Tuning a minibinder against a bacterial PIG-L family deacetylase

The target was a bacterial PIG-L family deacetylase: MVISNKNILVIIAHPDDETIGCGGLLSKAAAQNAHCKVLLPLQRGDKRGIANWERLIAQLRSACDILGAELIISEQMVPDITAELYVHQLYGLINSYVDWAEIILTHWHGDSHQAHRAISRAVELATRPFRTHKTVLFFEIATSTDQAFTNTFSPNCFVELSPLDVENKKRAMLQYDTEMDAGRTPANLENQLRLRGAQSGQDFAEAYVIARHFF

The starting design was a 66-residue minibinder: NDDEDDEEEIIFLKRLYFAVFQRLQQVAKNDDGDDEEADKEIAALQELLYALAERIQELEEEQEAQ

Predicted complex (target, then binder):
């Protein structure tokens, strides 16, 4: 699977998912002249998230700049609290970007968070093989994907990262220092990359599940 | 016919849904966390968003089954 010079679309539910899930790959892809877009079709619908939304978006923009990705914010975002009930509209918001993309990265379909699952279902609908042939990879979100009782994230794809890619992921995560859980610290994200590296015979790797790929 | 009425209702409910979300954003942005009346309105608006989303989903599923 080749990422150089590819059109890469990341579809996220929340600011920081692009960094936690695929910050290493985005750094690597940007260094290989890939065209990376991060699409955010959801807005926070809770009181604190709404009050802090402009700050969260500024942090997301800064993180995307570090990772070498273009940020796309939908004009009519769906509130995340109803995402699982609004999948049809999510599908409509992402379709035109799916046509542009060669590789699509999104949330694990068995994630513990309903908004992550809703995004994953919208991507599933937009990438049905009878309509289009796109490479689709699932990423994992520390403190969310790993919290599900069932549907374990069992990676079958490992993206080797350079020390610079690891540092860029950590720098991007530092843009979100006010939203950071203990499991999402730069140190813990690096530990996860070392673990996935060890599982794949590498110093550092970012893990994925291949959902779709066509030779 | 019934299909045209459902489509018109879906369009109306979606407009209402986004109007309710716009109001929720306005109330939440102006709240510093100490206003109990604002908190009650936020909760009510969130409940209404959920109810509208459920109703829209029901209508879209019925339309697809026809």

The site combined loops and helices of the target. One part offered Gln43, the positively charged Lys47 and the hydrophobic Ile50. Another ran from Gln76 through Pro79 and Thr82 to Leu85, Tyr86, His88 and Gln89. The binder laid two helices across this surface.

All structures and binding effects here were model predictions, and experiments might show something different. Each candidate was made from the best design so far, the parent, and compared with it. Mutations were carried forward only when the candidate ranked better.

The first candidate changed binder tyrosine 17 to methionine, leucine 49 to alanine and glutamine 57 to phenylalanine, and ranked far worse. In the parent, Tyr17 on the first helix lay against the target's Pro79 and Tyr86 and hydrogen-bonded to its Thr82. On the second helix, Leu49 grazed the target's Pro79 loop and Gln57 met its Leu85. Methionine lacks tyrosine's ring and hydroxyl, which may have mattered, but no reliable binding arrangement emerged to examine.

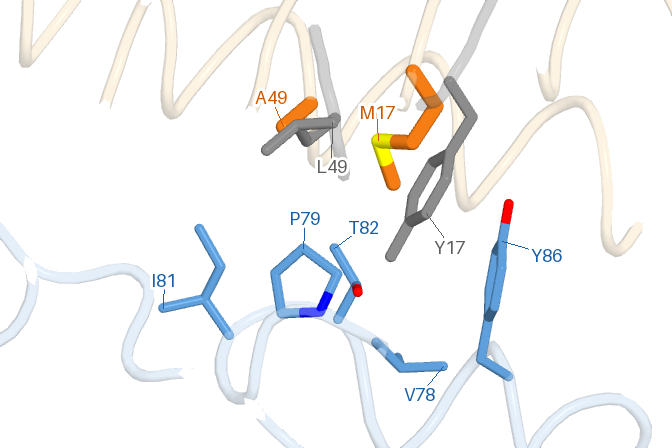
Binder tyrosine 17 to methionine and leucine 49 to alanine, with old side chains gray, new ones orange, and target residues including Pro79, Thr82 and Tyr86 blue. Each close-up shows one of several predicted models, with close polar atoms joined by dashes; a bond that most other predictions lack is treated as absent in the text.

Changing phenylalanine 21 to leucine, aspartate 39 to leucine and leucine 49 to phenylalanine put the next candidate far behind in the prediction. Binder Phe21 had rested on the target's Gln43 and Pro79, and binder Asp39 had formed a salt bridge with its Lys47. The mutations removed a ring and a complementary charge while adding bulk at position 49. The binder could no longer be placed with confidence, and any of them might have been responsible.

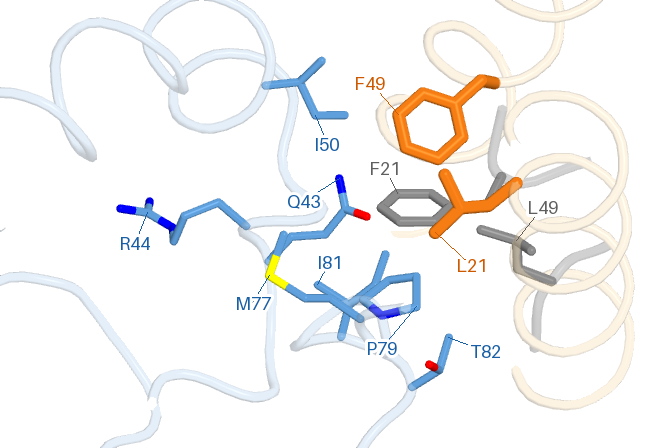
Binder phenylalanine 21 to leucine and leucine 49 to phenylalanine, with target Gln43, Pro79, Ile81 and Thr82.

With phenylalanine 18 to alanine, tyrosine 50 to isoleucine and isoleucine 56 to valine, the design ranked about level, so the parent stayed. Binder position 18 lost the target's Gln76 and Tyr86, position 50 loosened against its Thr82 and Leu85, and position 56 kept touching its Tyr86. Meanwhile, binder Tyr17 settled against target Thr82 and binder Glu64 gained a hydrogen bond to target His88, perhaps offsetting the losses.

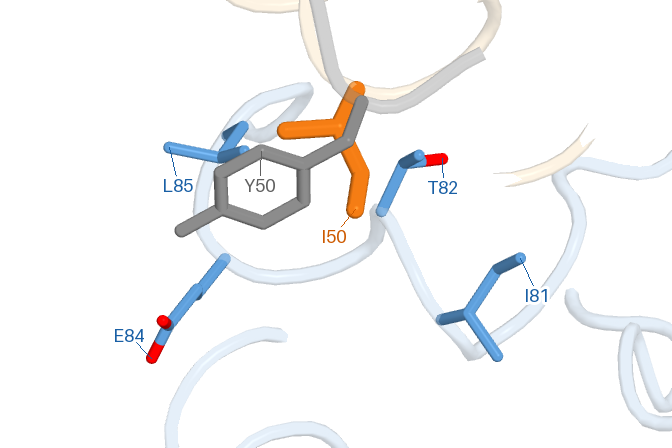
Binder tyrosine 50 to isoleucine, beside target Thr82 and Leu85.

A candidate combining lysine 14 to arginine, phenylalanine 21 to leucine and glutamate 54 to leucine ranked far worse. Binder Leu21 retained target Pro79 but missed Gln43, which the larger ring had reached. Binder Arg14 only brushed target Gln89, and Leu54, like the glutamate before it, met target Leu85. The binder's Ile56 also lost target Tyr86, so the damage may have had several sources.

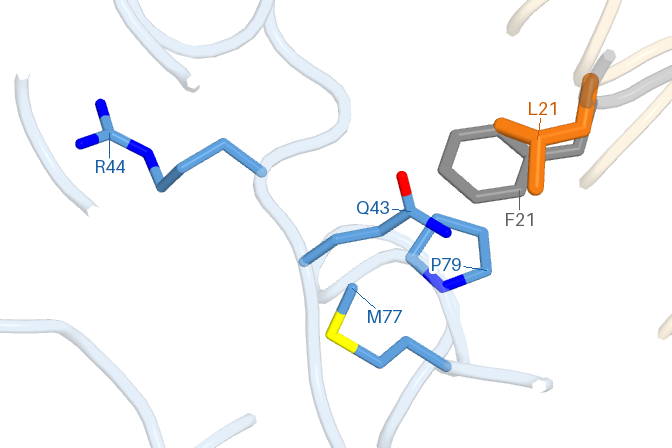
Binder phenylalanine 21 to leucine, near target Gln43 and Pro79.

Together, glutamine 25 to glutamate, alanine 53 to leucine and glutamate 54 to lysine were predicted to destabilize the complex greatly. Binder Gln25 had hydrogen-bonded to target Gln43 and touched its Ile50. Binder Ala53 and Glu54 had both met target Leu85, with Ala53 also against target Thr82. Crowding at position 53 or the altered charges could have hurt, but the prediction gave no dependable structure to decide between them.

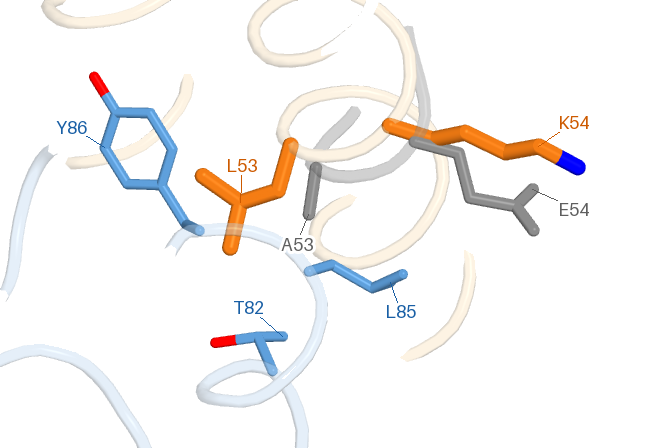
Binder alanine 53 to leucine and glutamate 54 to lysine, with target Thr82, Leu85 and Tyr86.

Next, phenylalanine 18 to tryptophan, phenylalanine 21 to leucine and tyrosine 50 to leucine ranked worse. Binder Trp18 kept the target's Gln76 but exchanged its Tyr86 for Met77, and binder Leu21 again missed target Gln43. Leucine preserved the contacts of position 50. New hydrogen bonds, from binder Gln57 to the target's Tyr86 backbone and from binder Glu64 to its His88, apparently did not compensate.

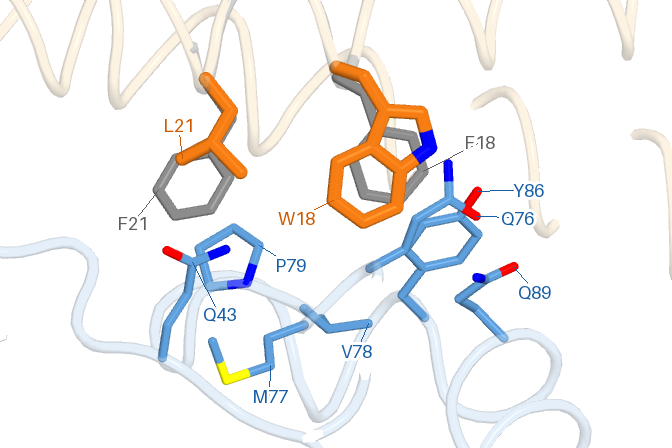
Binder phenylalanine 18 to tryptophan and phenylalanine 21 to leucine, with target Gln43, Gln76, Met77, Pro79 and Tyr86.

The single mutation tyrosine 17 to leucine came out behind in the prediction. Leucine still touched the target's Pro79 and Tyr86 but could not hydrogen-bond to its Thr82. Binder Phe18 also lost target Tyr86, and binder Tyr50 lost target Thr82. This suggested that the tyrosine both supplied a polar contact and helped seat the surrounding interface.

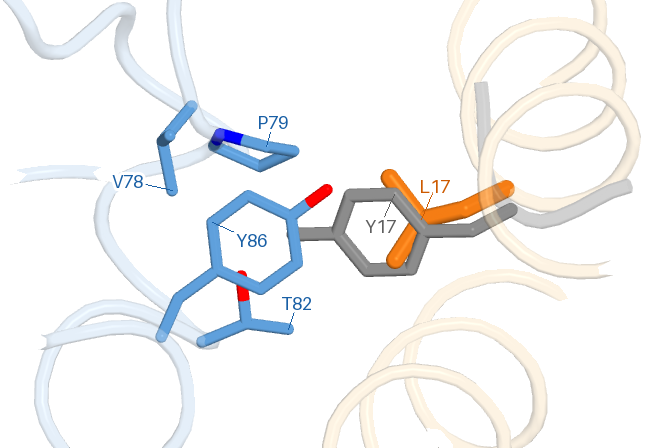
Binder tyrosine 17 to leucine, among target Pro79, Thr82 and Tyr86.

Lysine 14 to serine, also made alone, ranked better and gave the new parent. The long, flexible lysine on the first helix had only skimmed the target's Tyr86 and Gln89. Serine hydrogen-bonded to that Tyr86, and binder Phe18 gained contact with target Val78. A short side chain with a hydroxyl probably allowed a closer fit here.

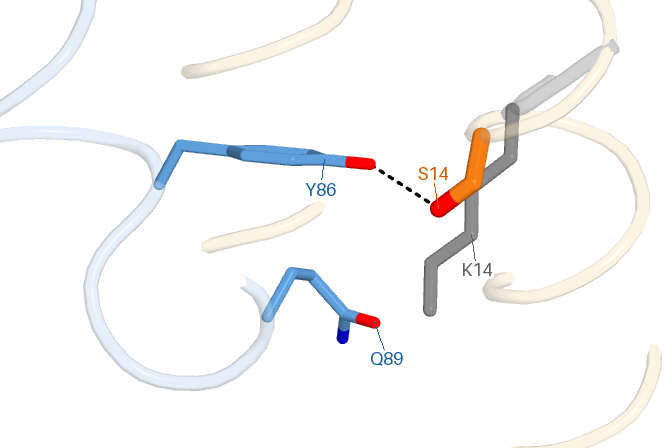
Binder lysine 14 to serine, beside target Tyr86 and Gln89.

Changing valine 20 to threonine left the ranking essentially unchanged, and the parent was retained. Neither of these similarly shaped side chains made a lasting contact with the target, which probably explained the indifference.

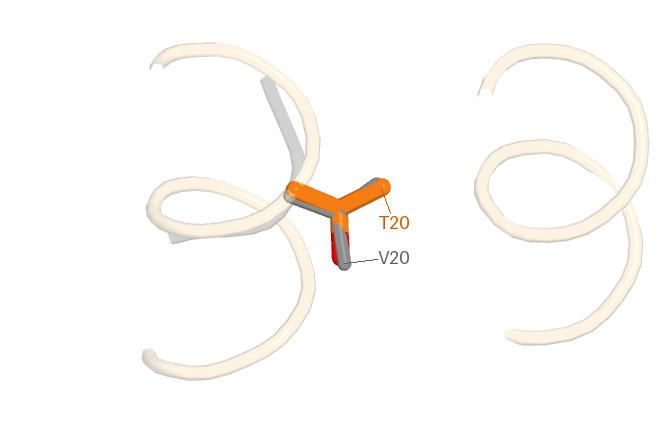
Binder valine 20 to threonine, with no target residue near enough to draw.

The candidate carrying alanine 28 to glutamate, glutamine 46 to tyrosine and alanine 53 to leucine came out far behind, and the binder sat differently on the target. Its position 28 lost target Ile50, and position 46 lost both target Ile81 and a hydrogen bond to the target's Gly45 backbone. Position 53 moved from the target's Thr82 and Leu85 to its Asp46 and Lys47. The larger side chains may not have fitted the original arrangement, though none was tested alone.

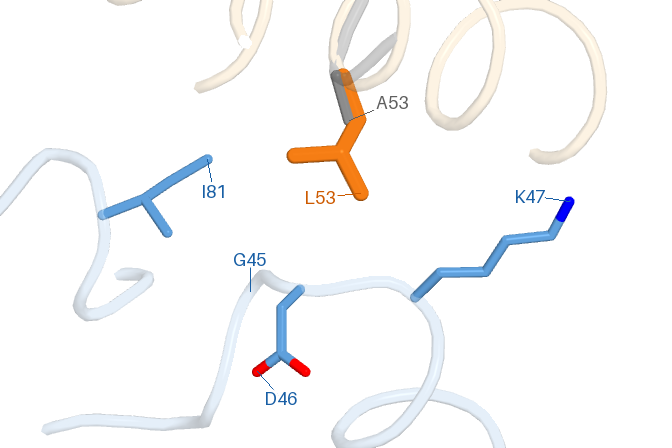
Binder alanine 53 to leucine, with the old binder overlaid on the new arrangement, near target Asp46 and Lys47.

Tyrosine 17 to histidine, phenylalanine 18 to tyrosine and glutamate 64 to alanine together ranked far worse. Binder His17 lost target Thr82 and hydrogen-bonded instead to target Tyr86, while binder Ser14 lost its own bond to that residue. Binder Tyr18 left the target's Gln76, Val78 and Tyr86 for Met77, and alanine at 64 gave up the bond to target His88. Simply keeping aromatic rings did not preserve this network.

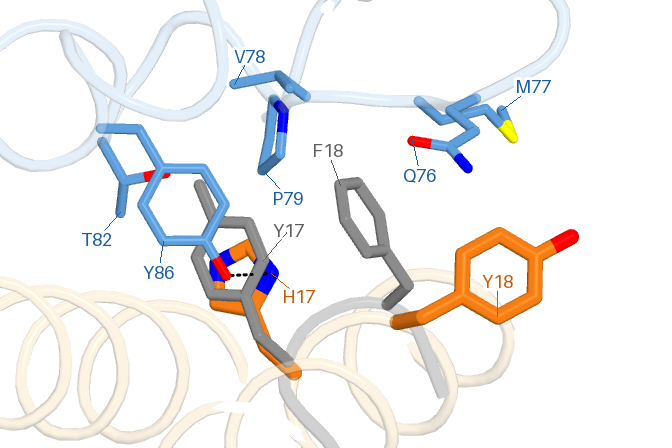
Binder tyrosine 17 to histidine and phenylalanine 18 to tyrosine, with target Met77, Pro79, Thr82 and Tyr86.

Mutating leucine 24 to valine, leucine 49 to asparagine and glutamine 57 to leucine was predicted to destabilize the complex severely. The binder's shorter Val24 scarcely reached target Ile50, its polar Asn49 made no lasting contact, and its Ala53 lost target Thr82. Binder Leu57 still met target Leu85. Although binder Phe21 gained the target's Gly45 and Ile50, thinner hydrophobic packing elsewhere may have outweighed that.

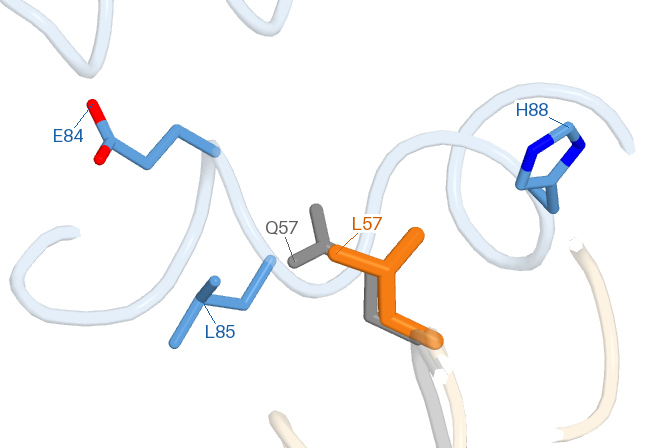
Binder glutamine 57 to leucine, near target Glu84, Leu85 and His88.

With asparagine 1 to serine, glycine 33 to aspartate and glutamate 60 to asparagine, the candidate came out ahead and became the parent. Asp33, in a binder loop, made a new salt bridge to target Lys47. Binder Asn60 kept the contact with target His88 and added a hydrogen bond to target Gln89. Either gain could have helped, despite binder Lys29 losing target Ile50. Position 1 had no stable contact before or after.

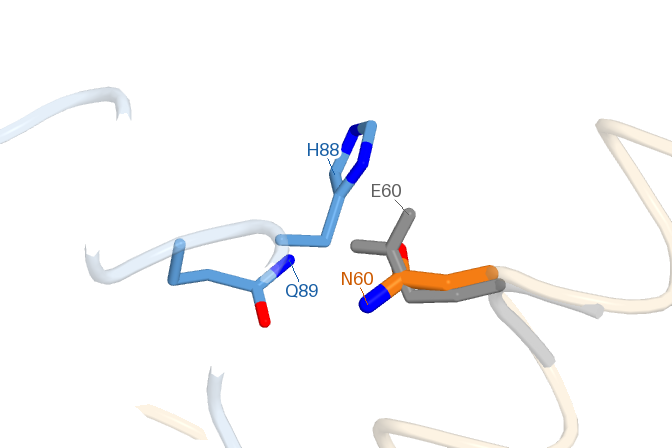
Binder glutamate 60 to asparagine, beside target His88 and Gln89.

On its own, phenylalanine 21 to aspartate ranked far worse. A small charged group replaced the ring that had covered the target's Gln43 and Pro79, and no trustworthy placement of the binder remained. Burying a carboxylate against proline is generally unfavorable. Along with the leucine candidates, this suggested a need for a large hydrophobic surface here.

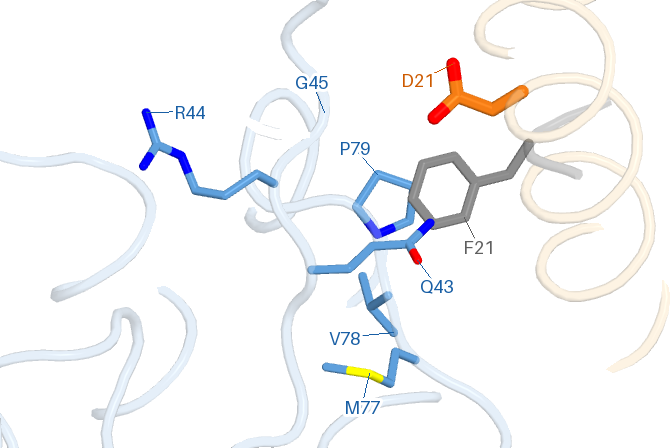
Binder phenylalanine 21 to aspartate, near target Gln43 and Pro79.

Combining valine 20 to threonine, glutamine 25 to isoleucine and aspartate 31 to serine ranked better, and all three were kept. Binder Ile25 gave up the hydrogen bond to target Gln43 but stayed against target Ile50, a natural hydrophobic partner. Binder Ser31 lost the salt bridge to target Lys47 and only grazed it. Threonine 20 had been neutral earlier, which pointed toward the other mutations, but the contacts alone did not explain the gain.

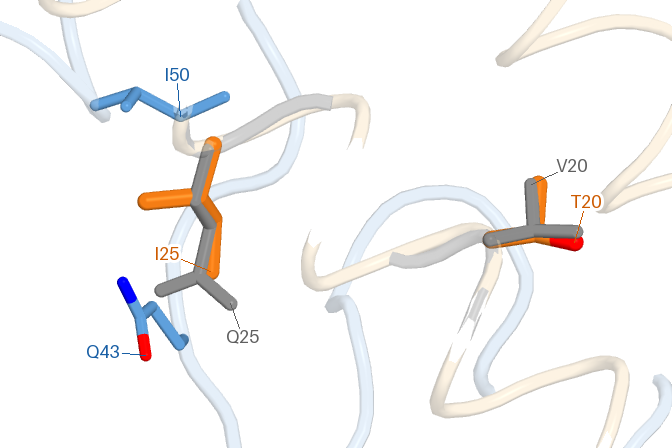
Binder glutamine 25 to isoleucine and valine 20 to threonine, with target Gln43 and Ile50.

That candidate was the best overall, ranking far better than the start, with a confidently predicted interface. It carried Ser1, Ser14, Thr20, Ile25, Ser31, Asp33 and Asn60: SDDEDDEEEIIFLSRLYFATFQRLIQVAKNSDDDDEEADKEIAALQELLYALAERIQELNEEQEAQ

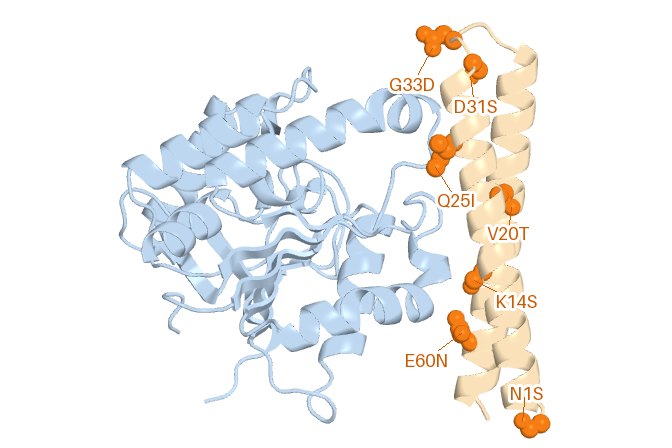
The final complex, with the target pale blue, the binder pale orange, and side chains that differ from the start as orange spheres.

For this target, the predictions favored an aromatic cluster on the binder's first helix: Tyr17 against the target's Pro79 and Tyr86 and bonded to its Thr82, and Phe21 across its Gln43 and Pro79. Beside them, they favored a small hydrogen-bonding residue at 14, facing target Tyr86. Single mutations supported all three choices. Binder Phe18 joined the cluster, although one candidate did without it at no net cost.

More tentatively, the predictions favored hydrophobic binder residues at 24 and 25 against target Ile50, an acidic residue such as Asp39 near target Lys47, and polar residues at 60 and 64 facing the target's Gln89 and His88. Not every salt bridge seemed necessary, since the final interface had none from binder position 31 or 33. The predictions disfavored replacing binder Tyr17 or Phe21 and, on the evidence of combined mutations only, enlarging the closely fitted alanines at 28 and 53 or replacing the leucines at 24 and 49.